Q: The target is a NUDIX hydrolase from Thermoactinomycetaceae, or possibly one domain of it: MASPKHVLAAYAVVLNYDAEILLVKHPKRGWELPGGLVEEKESIRLSVIRQVKEETGIHIKLVKYCGIFQNPRSGICNFLFRGKPIGGRITIDENNEIEDADYFPIETAMRLVSWRNMKQRIFYCLDEKKHPFFVEF

The starting minibinder is: MSDEEKIRSLFDPDEFEIIGAGSYEGLTEEEKLRNAILSMGRIMTELYLEKLAMTSDPAERAAVVAAAKERLDGFYAFALEQLREEAAQQ

Computed backbone of the complex, before any changes:
Amino acid sequence: MASPKHVLAAYAVVLNYDAEILLVKHPKRGWELPGGLVEEKESIRLSVIRQVKEETGIHIKLVKYCGIFQNPRSGICNFLFRGKPIGGRITIDENNEIEDADYFPIETAMRLVSWRNMKQRIFYCLDEKKHPFFVEF
Amino acid sequence: MSDEEKIRSLFDPDEFEIIGAGSYEGLTEEEKLRNAILSMGRIMTELYLEKLAMTSDPAERAAVVAAAKERLDGFYAFALEQLREEAAQQ
Repeated sequence: MASPKHVLAAYAVVLNYDAEILLVKHPKRGWELPGGLVEEKESIRLSVIRQVKEETGIHIKLVKYCGIFQNPRSGICNFLFRGKPIGGRITIDENNEIEDADYFPIETAMRLVSWRNMKQRIFYCLDEKKHPFFVEF
Repeated sequence: MSDEEKIRSLFDPDEFEIIGAGSYEGLTEEEKLRNAILSMGRIMTELYLEKLAMTSDPAERAAVVAAAKERLDGFYAFALEQLREEAAQQ
């Protein structure tokens, strides 16, 4: 009998020292957290660091593991972290589907992100009293 | 007042603290919002204090305090707006 398969993804709420959140802009979905699918045999922690660098040019370190947002119907388990920039500068690879990346004040970021689930991920990552969380959606 | 005390005074966590709150799932939407606002304000304050700790030049320290004031005042205004909008839906 074949083993069940699940997809892992990892995202980060990256805050700089001006308390601004790093977001990436997708063509159709708009502004969202940086991150994405974890590759086979890849560390979840290293995956989010790699993807933030690939999508934004920013090097980060992880400050803490925040929790999980799982969609059982899609089979995707989303790991959420808080990160801190440690180097690099915002650059957009012309071969990437990411249209833009920038830091925004927290209140601006909350207005820019249109998908309610993505707003909720940000709120939960910034609500340290509730870490670690496990949210099904 | 020290530069650190100036930054700490910009956001009063007691204004948003939920007295007697149990589990997160039992919170009303307003209480969830207040809890999120409290956490965000603490994080912002902490980040500016970390920036100040890395800054020794007095003029640069004053600039950090001024930036913190601008950002936390803006965040506070946003937070109050969100709470009033939530209360109006009750």

Where does it sit?

A: Its second and third helices lie against a patch of target helices, strands and loops that mixes nonpolar and charged side chains. All structures and binding effects here are computed, not measured, and may be mistaken.

Q: Call the best design so far the parent. If binder serine 39 to threonine and leucine 47 to histidine were the only differences, would binding stay the same?

A: No, it is predicted to fall sharply. Ser39 hydrogen-bonds to target Asp127, and Leu47 rests against target Leu15, Tyr17 and Ala19. Polar histidine may suit that patch poorly, but the mutant has no reliable placement.

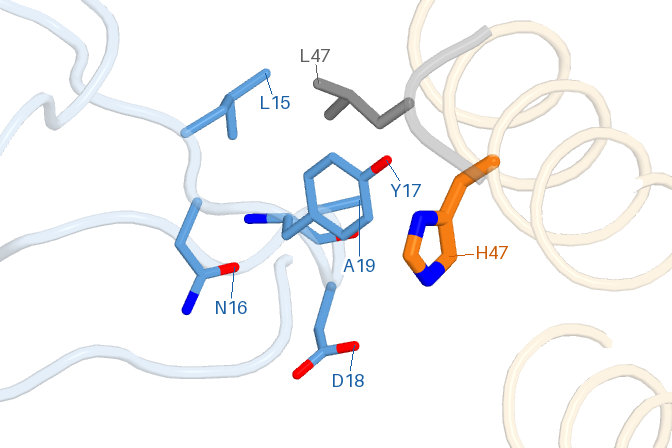
Leucine 47 to histidine near target Leu15, Tyr17 and Ala19, with the old side chain gray, the new orange and target residues blue. Each close-up shows one of several predicted models, with close polar atoms joined by dashes; the discussion ignores those that don't recur across predictions.

Q: Up, down or flat: binding after glycine 22 to aspartate?

A: Flat, as modelled. Neither residue in this binder loop keeps contact with the target, and the parent stays.

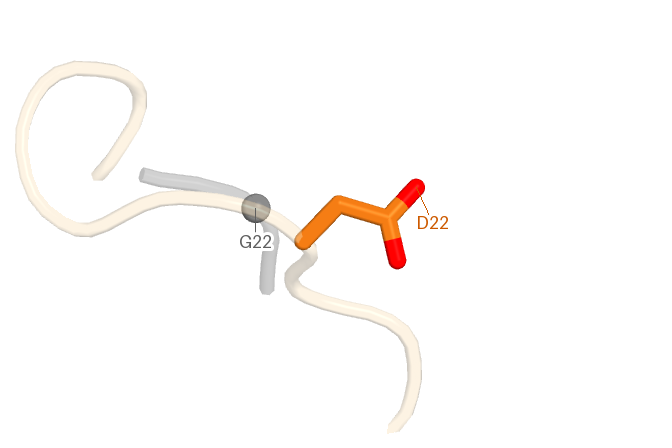
Glycine 22 to aspartate, old binder overlaid on the new pose, with no target residue nearby.

Q: I'm considering ordering isoleucine 43 to tyrosine with glutamate 50 to tryptophan. Better or worse?

A: Far worse, by prediction. Ile43 nestles against target Leu126 and Glu128, while Glu50 forms a salt bridge with target Lys84. The bulky rings may not fit, though no dependable pose emerges.

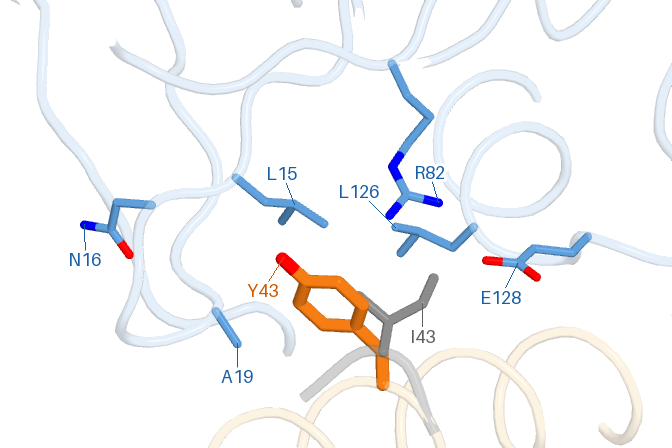
Isoleucine 43 to tyrosine near target Arg82, Leu126 and Glu128.

Q: Do tyrosine 76 to lysine and phenylalanine 78 to tryptophan give the target a stronger partner?

A: Yes, a much stronger one in the predictions, and it becomes the parent. Phe78 touches target Glu107; the larger Trp78 also reaches Met110 and Phe123, plausibly burying more nonpolar surface. Position 76 has no steady contact either way.

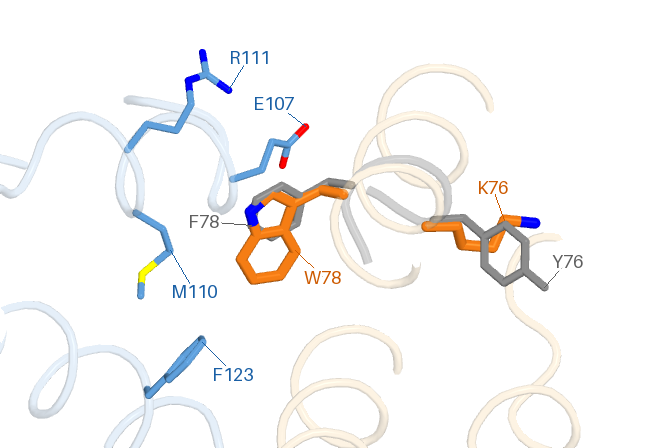
Phenylalanine 78 to tryptophan and tyrosine 76 to lysine, with target Glu107, Met110 and Phe123.

Q: Do isoleucine 43 to methionine and glutamate 50 to lysine make a better or worse binder?

A: A far worse one, as computed. Met43 trades target Glu128 for Leu15, and binder Ser39 loses hydrogen bonds to the target backbone. Lys50 keeps target Tyr17 but cannot pair with the equally positive Lys84. Either replacement could be responsible.

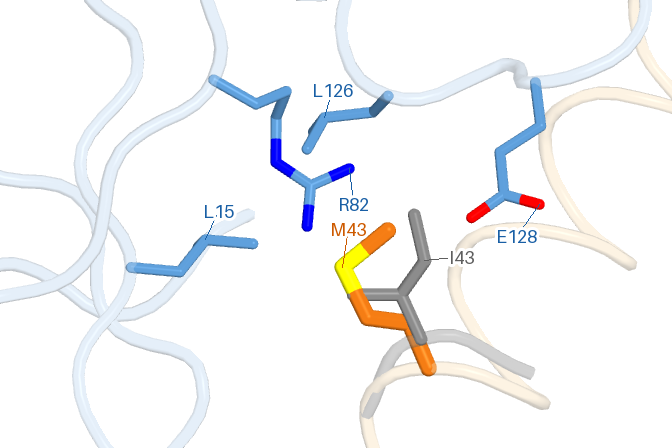
Isoleucine 43 to methionine near target Leu15, Arg82, Leu126 and Glu128.

Q: With isoleucine 18 to valine alone, would binding stay the same?

A: No, it is predicted to increase, making this the parent. Neither loop residue steadily touches the target, so contacts don't explain the gain.

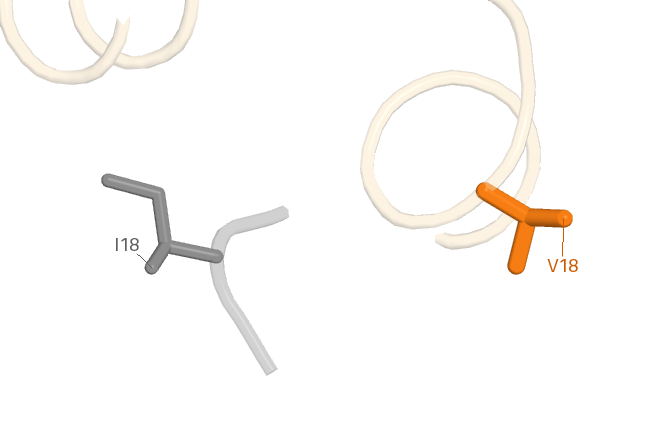
Isoleucine 18 to valine, old binder overlaid on the new pose, with no target residue nearby.

Q: Up, down or flat after leucine 33 to aspartate?

A: Predicted binding goes far down. Leu33 lies against target Phe123, which aspartate only grazes. A short, charged side chain is probably poor cover for an aromatic ring.

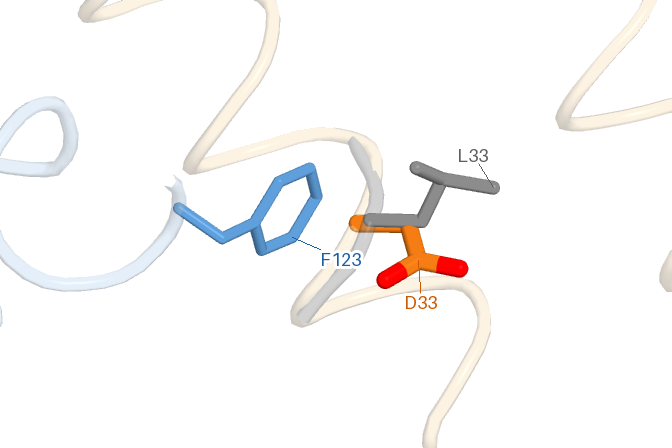
Leucine 33 to aspartate beside target Phe123.

Q: Is alanine 36 to glycine with serine 39 to aspartate worth ordering?

A: No, expected binding drops steeply. Ala36's contact with target Asp127 fades, and glycine tends to loosen helices. Asp39 gains a salt bridge to target Lys129, but loses serine's bond to the Leu126 backbone and puts negative charge beside Asp127, which may outweigh that gain.

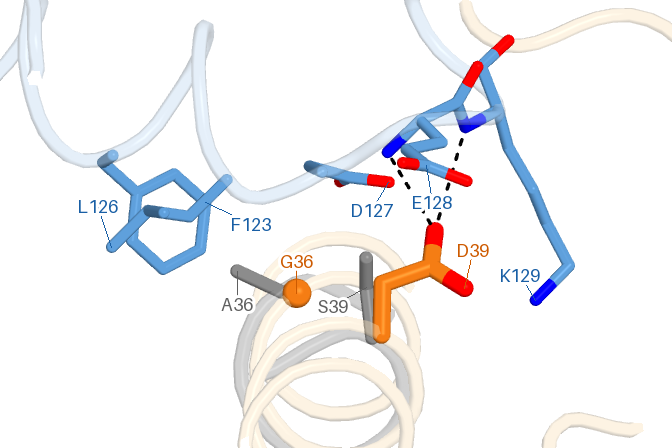
Alanine 36 to glycine and serine 39 to aspartate near target Leu126, Asp127 and Lys129.

Q: Would alanine 36 to leucine with glycine 74 to tyrosine make a stronger partner?

A: No, a much weaker one is predicted. The binder shifts: position 36 moves from target Asp127 to Met110, and binder Leu33 leaves target Phe123. Tyr74 loses glycine's faint contact with target Glu107. Added bulk may force the move.

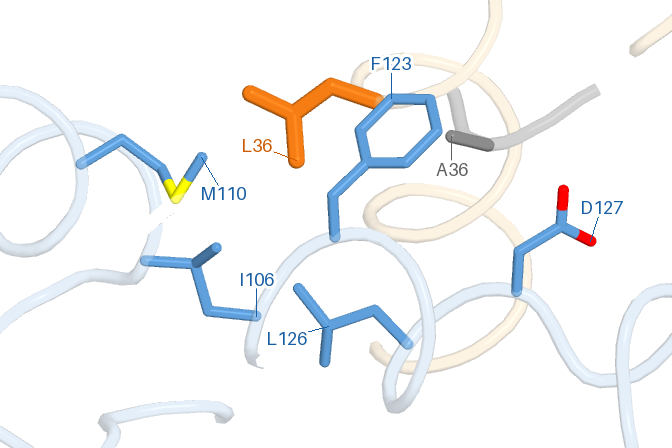
Alanine 36 to leucine near target Met110, Phe123 and Asp127.

Q: Better or worse with methionine 54 to serine and tryptophan 78 to phenylalanine?

A: Far worse, as modelled. Both side chains shrink, and each gives up an aromatic neighbour: position 54 loses target Tyr17, and position 78 loses target Phe123.

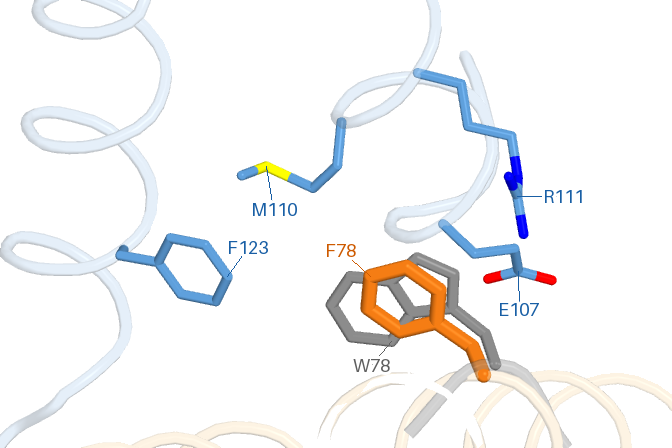
Tryptophan 78 to phenylalanine near target Glu107, Met110 and Phe123.

Q: Would binding hold steady with lysine 32 to valine and lysine 51 to phenylalanine?

A: No, a large decrease is predicted. Lys32 only brushes target Asp127 and Lys130, whereas Lys51 lies along target Tyr17 and pairs with Asp18. Losing that charge may matter, but this mutant's pose is too uncertain to tell.

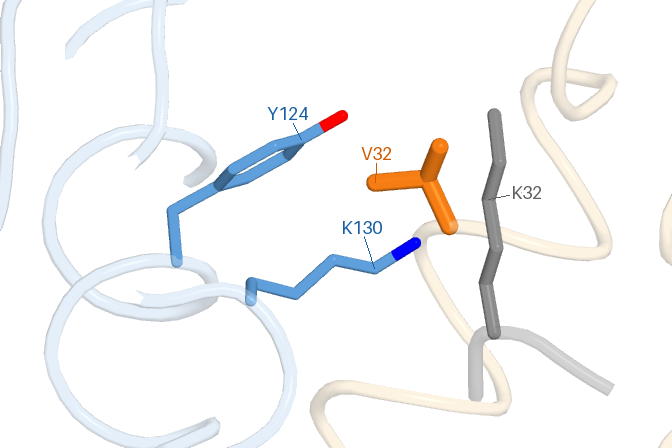
Lysine 32 to valine near target Tyr124 and Lys130.

Q: Up, down or flat after isoleucine 43 to asparagine and tyrosine 48 to arginine?

A: Far down, by prediction. Asn43 exchanges packing against target Arg82, Leu126 and Glu128 for a hydrogen bond to the Leu126 backbone. Arg48 keeps tyrosine's contacts with target Asp18 and adds a salt bridge. The new polar contacts apparently cannot replace the lost packing.

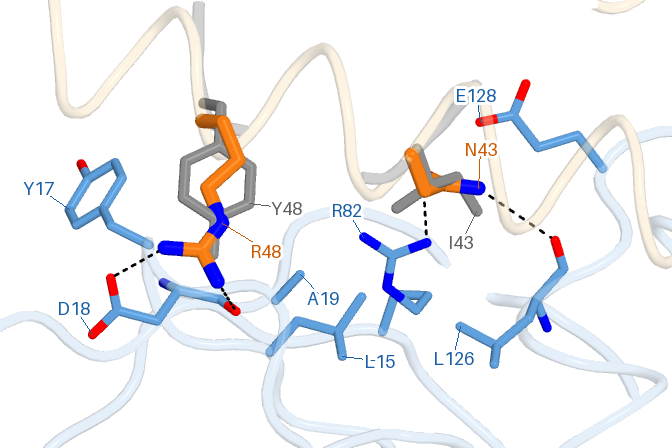
Isoleucine 43 to asparagine and tyrosine 48 to arginine near target Asp18, Arg82 and Leu126.

Q: Suppose I order tryptophan 78 to phenylalanine alone. Better or worse?

A: Worse; predicted binding drops. Phe78 keeps target Glu107 and Met110 but misses Phe123, suggesting that tryptophan's reach matters. The steeper fall alongside serine 54 implies that binder Met54 contributes too.

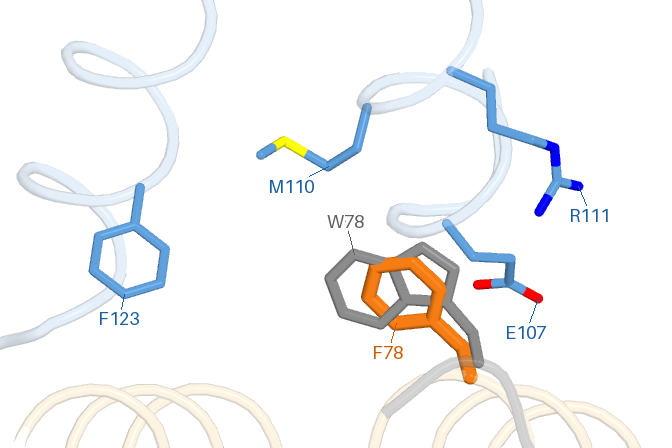
Tryptophan 78 to phenylalanine beside target Glu107, Met110 and Phe123.

Q: Do tyrosine 48 to aspartate and lysine 51 to glycine give a stronger partner?

A: No, a far weaker one, as computed. Both positions let go of the target loop carrying Tyr17 and Asp18. Lysine's salt bridge disappears, and the new aspartate may be repelled by target Asp18.

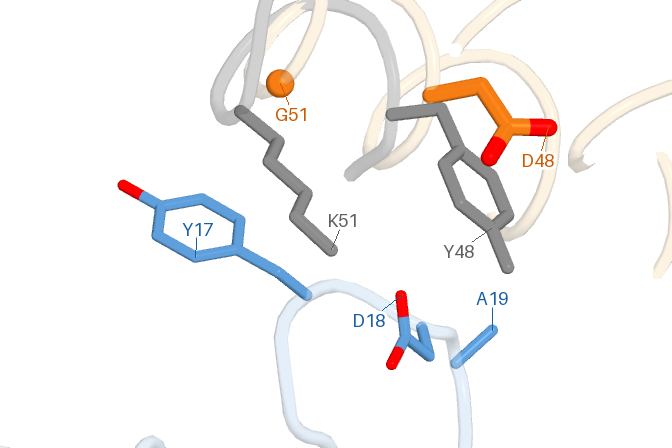
Tyrosine 48 to aspartate and lysine 51 to glycine near target Tyr17 and Asp18.

Q: Do tyrosine 48 to phenylalanine and alanine 67 to lysine make a better or worse binder?

A: A better one is predicted, and both carry forward. Phe48 loses the hydrogen bond to target Asp18's backbone but now rests on Ala19 as well as Asp18. Lys67, unlike alanine, just reaches that aspartate, perhaps adding attraction. Neither replacement can take sole credit.

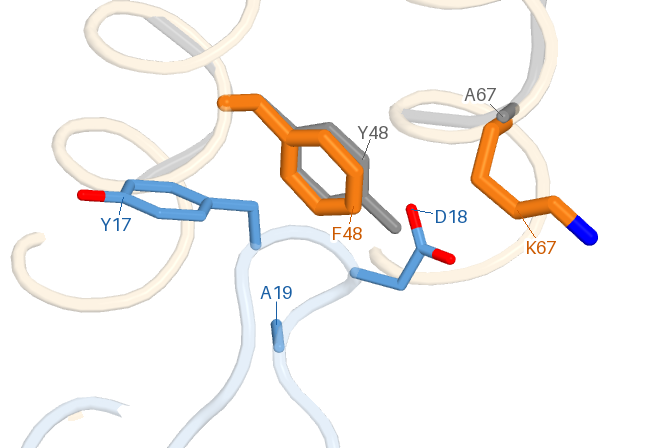
Tyrosine 48 to phenylalanine and alanine 67 to lysine near target Asp18 and Ala19.

Q: Would lysine 51 to threonine with arginine 71 to proline leave binding unchanged?

A: No, it is expected to decrease. Thr51 loses the salt bridge to target Asp18. Pro71 gives up arginine's hold on target Asp18, Glu20 and Pro105, and may distort the third helix. Binder Lys67 now pairs with target Asp18, possibly softening the loss.

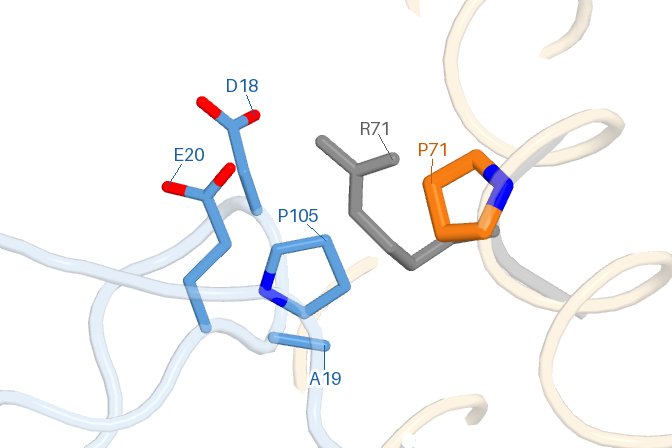
Arginine 71 to proline near target Asp18, Glu20 and Pro105.

Q: Up, down or flat after arginine 42 to lysine and phenylalanine 48 to leucine?

A: Flat, by prediction, so the parent stays. Lys42 drops the salt bridge to target Glu128, and Leu48 keeps target Asp18 but not Ala19. Those lost contacts seem dispensable here.

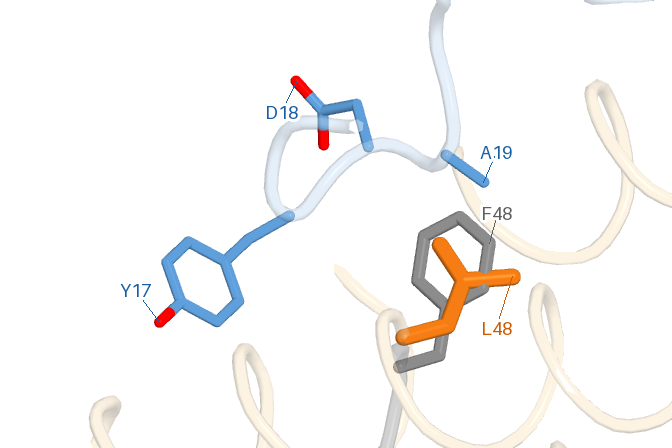
Phenylalanine 48 to leucine near target Tyr17, Asp18 and Ala19.

Q: Should I order glutamate 50 to leucine with lysine 51 to tyrosine?

A: No, modelled binding is far worse. Both still touch target Tyr17, but the salt bridges to Lys84 and Asp18 vanish, and binder Leu47 slips off target Tyr17. Packing alone appears insufficient at these positions.

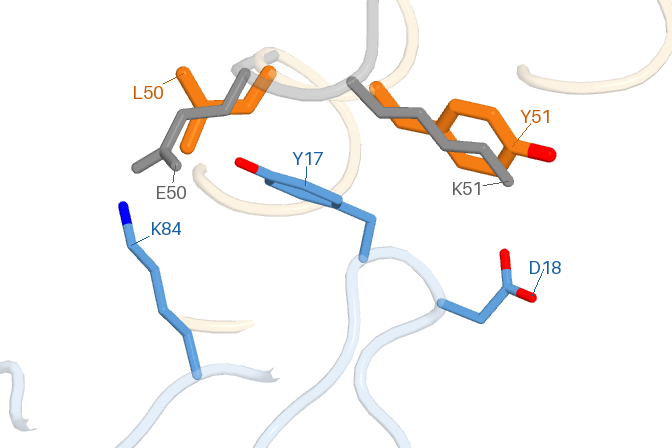
Glutamate 50 to leucine and lysine 51 to tyrosine near target Tyr17, Asp18 and Lys84.

Q: Would arginine 42 to lysine with glutamine 89 to lysine give a stronger partner?

A: No, an equivalent one is predicted, and the parent stays. The bridge to target Glu128 again goes without evident cost, while position 89 has no steady contact before or after.

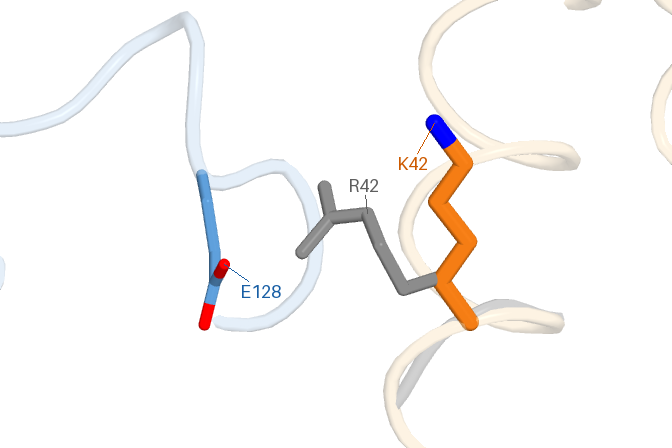
Arginine 42 to lysine near target Glu128.

Q: Which design ranks highest overall?

A: The one carrying Val18, Phe48, Lys67, Lys76 and Trp78, predicted to bind far better than the start: MSDEEKIRSLFDPDEFEVIGAGSYEGLTEEEKLRNAILSMGRIMTELFLEKLAMTSDPAERAAVVAKAKERLDGFKAWALEQLREEAAQQ

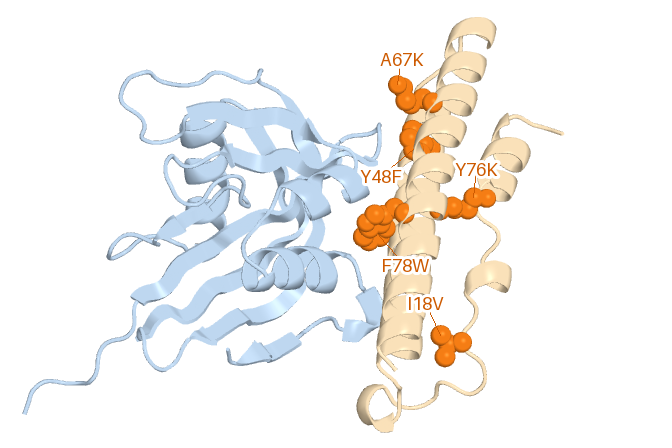
The final complex, target pale blue and binder pale orange, with side chains that differ from the start as orange spheres.

Q: What does this target want from a binder?

A: The predictions favor a nonpolar face on the binder's second helix: Leu33 and Met40 at target Phe123, Ile43 at target Leu126, and Leu47 and Met54 at target Tyr17. On the third helix, they prefer tryptophan at 78, spanning target Glu107, Met110 and Phe123.

Around that core, they favor small Ala36 and Ser39, a nonpolar residue at 48, and complementary charges: binder Glu50, Lys51 and Arg71 facing target Lys84, Asp18 and Glu20, respectively. They disfavor aspartate at 33, 39 or 48, glycine or bulk at 36, replacing Ile43, and removing those charge pairs, although most of that evidence comes from paired replacements.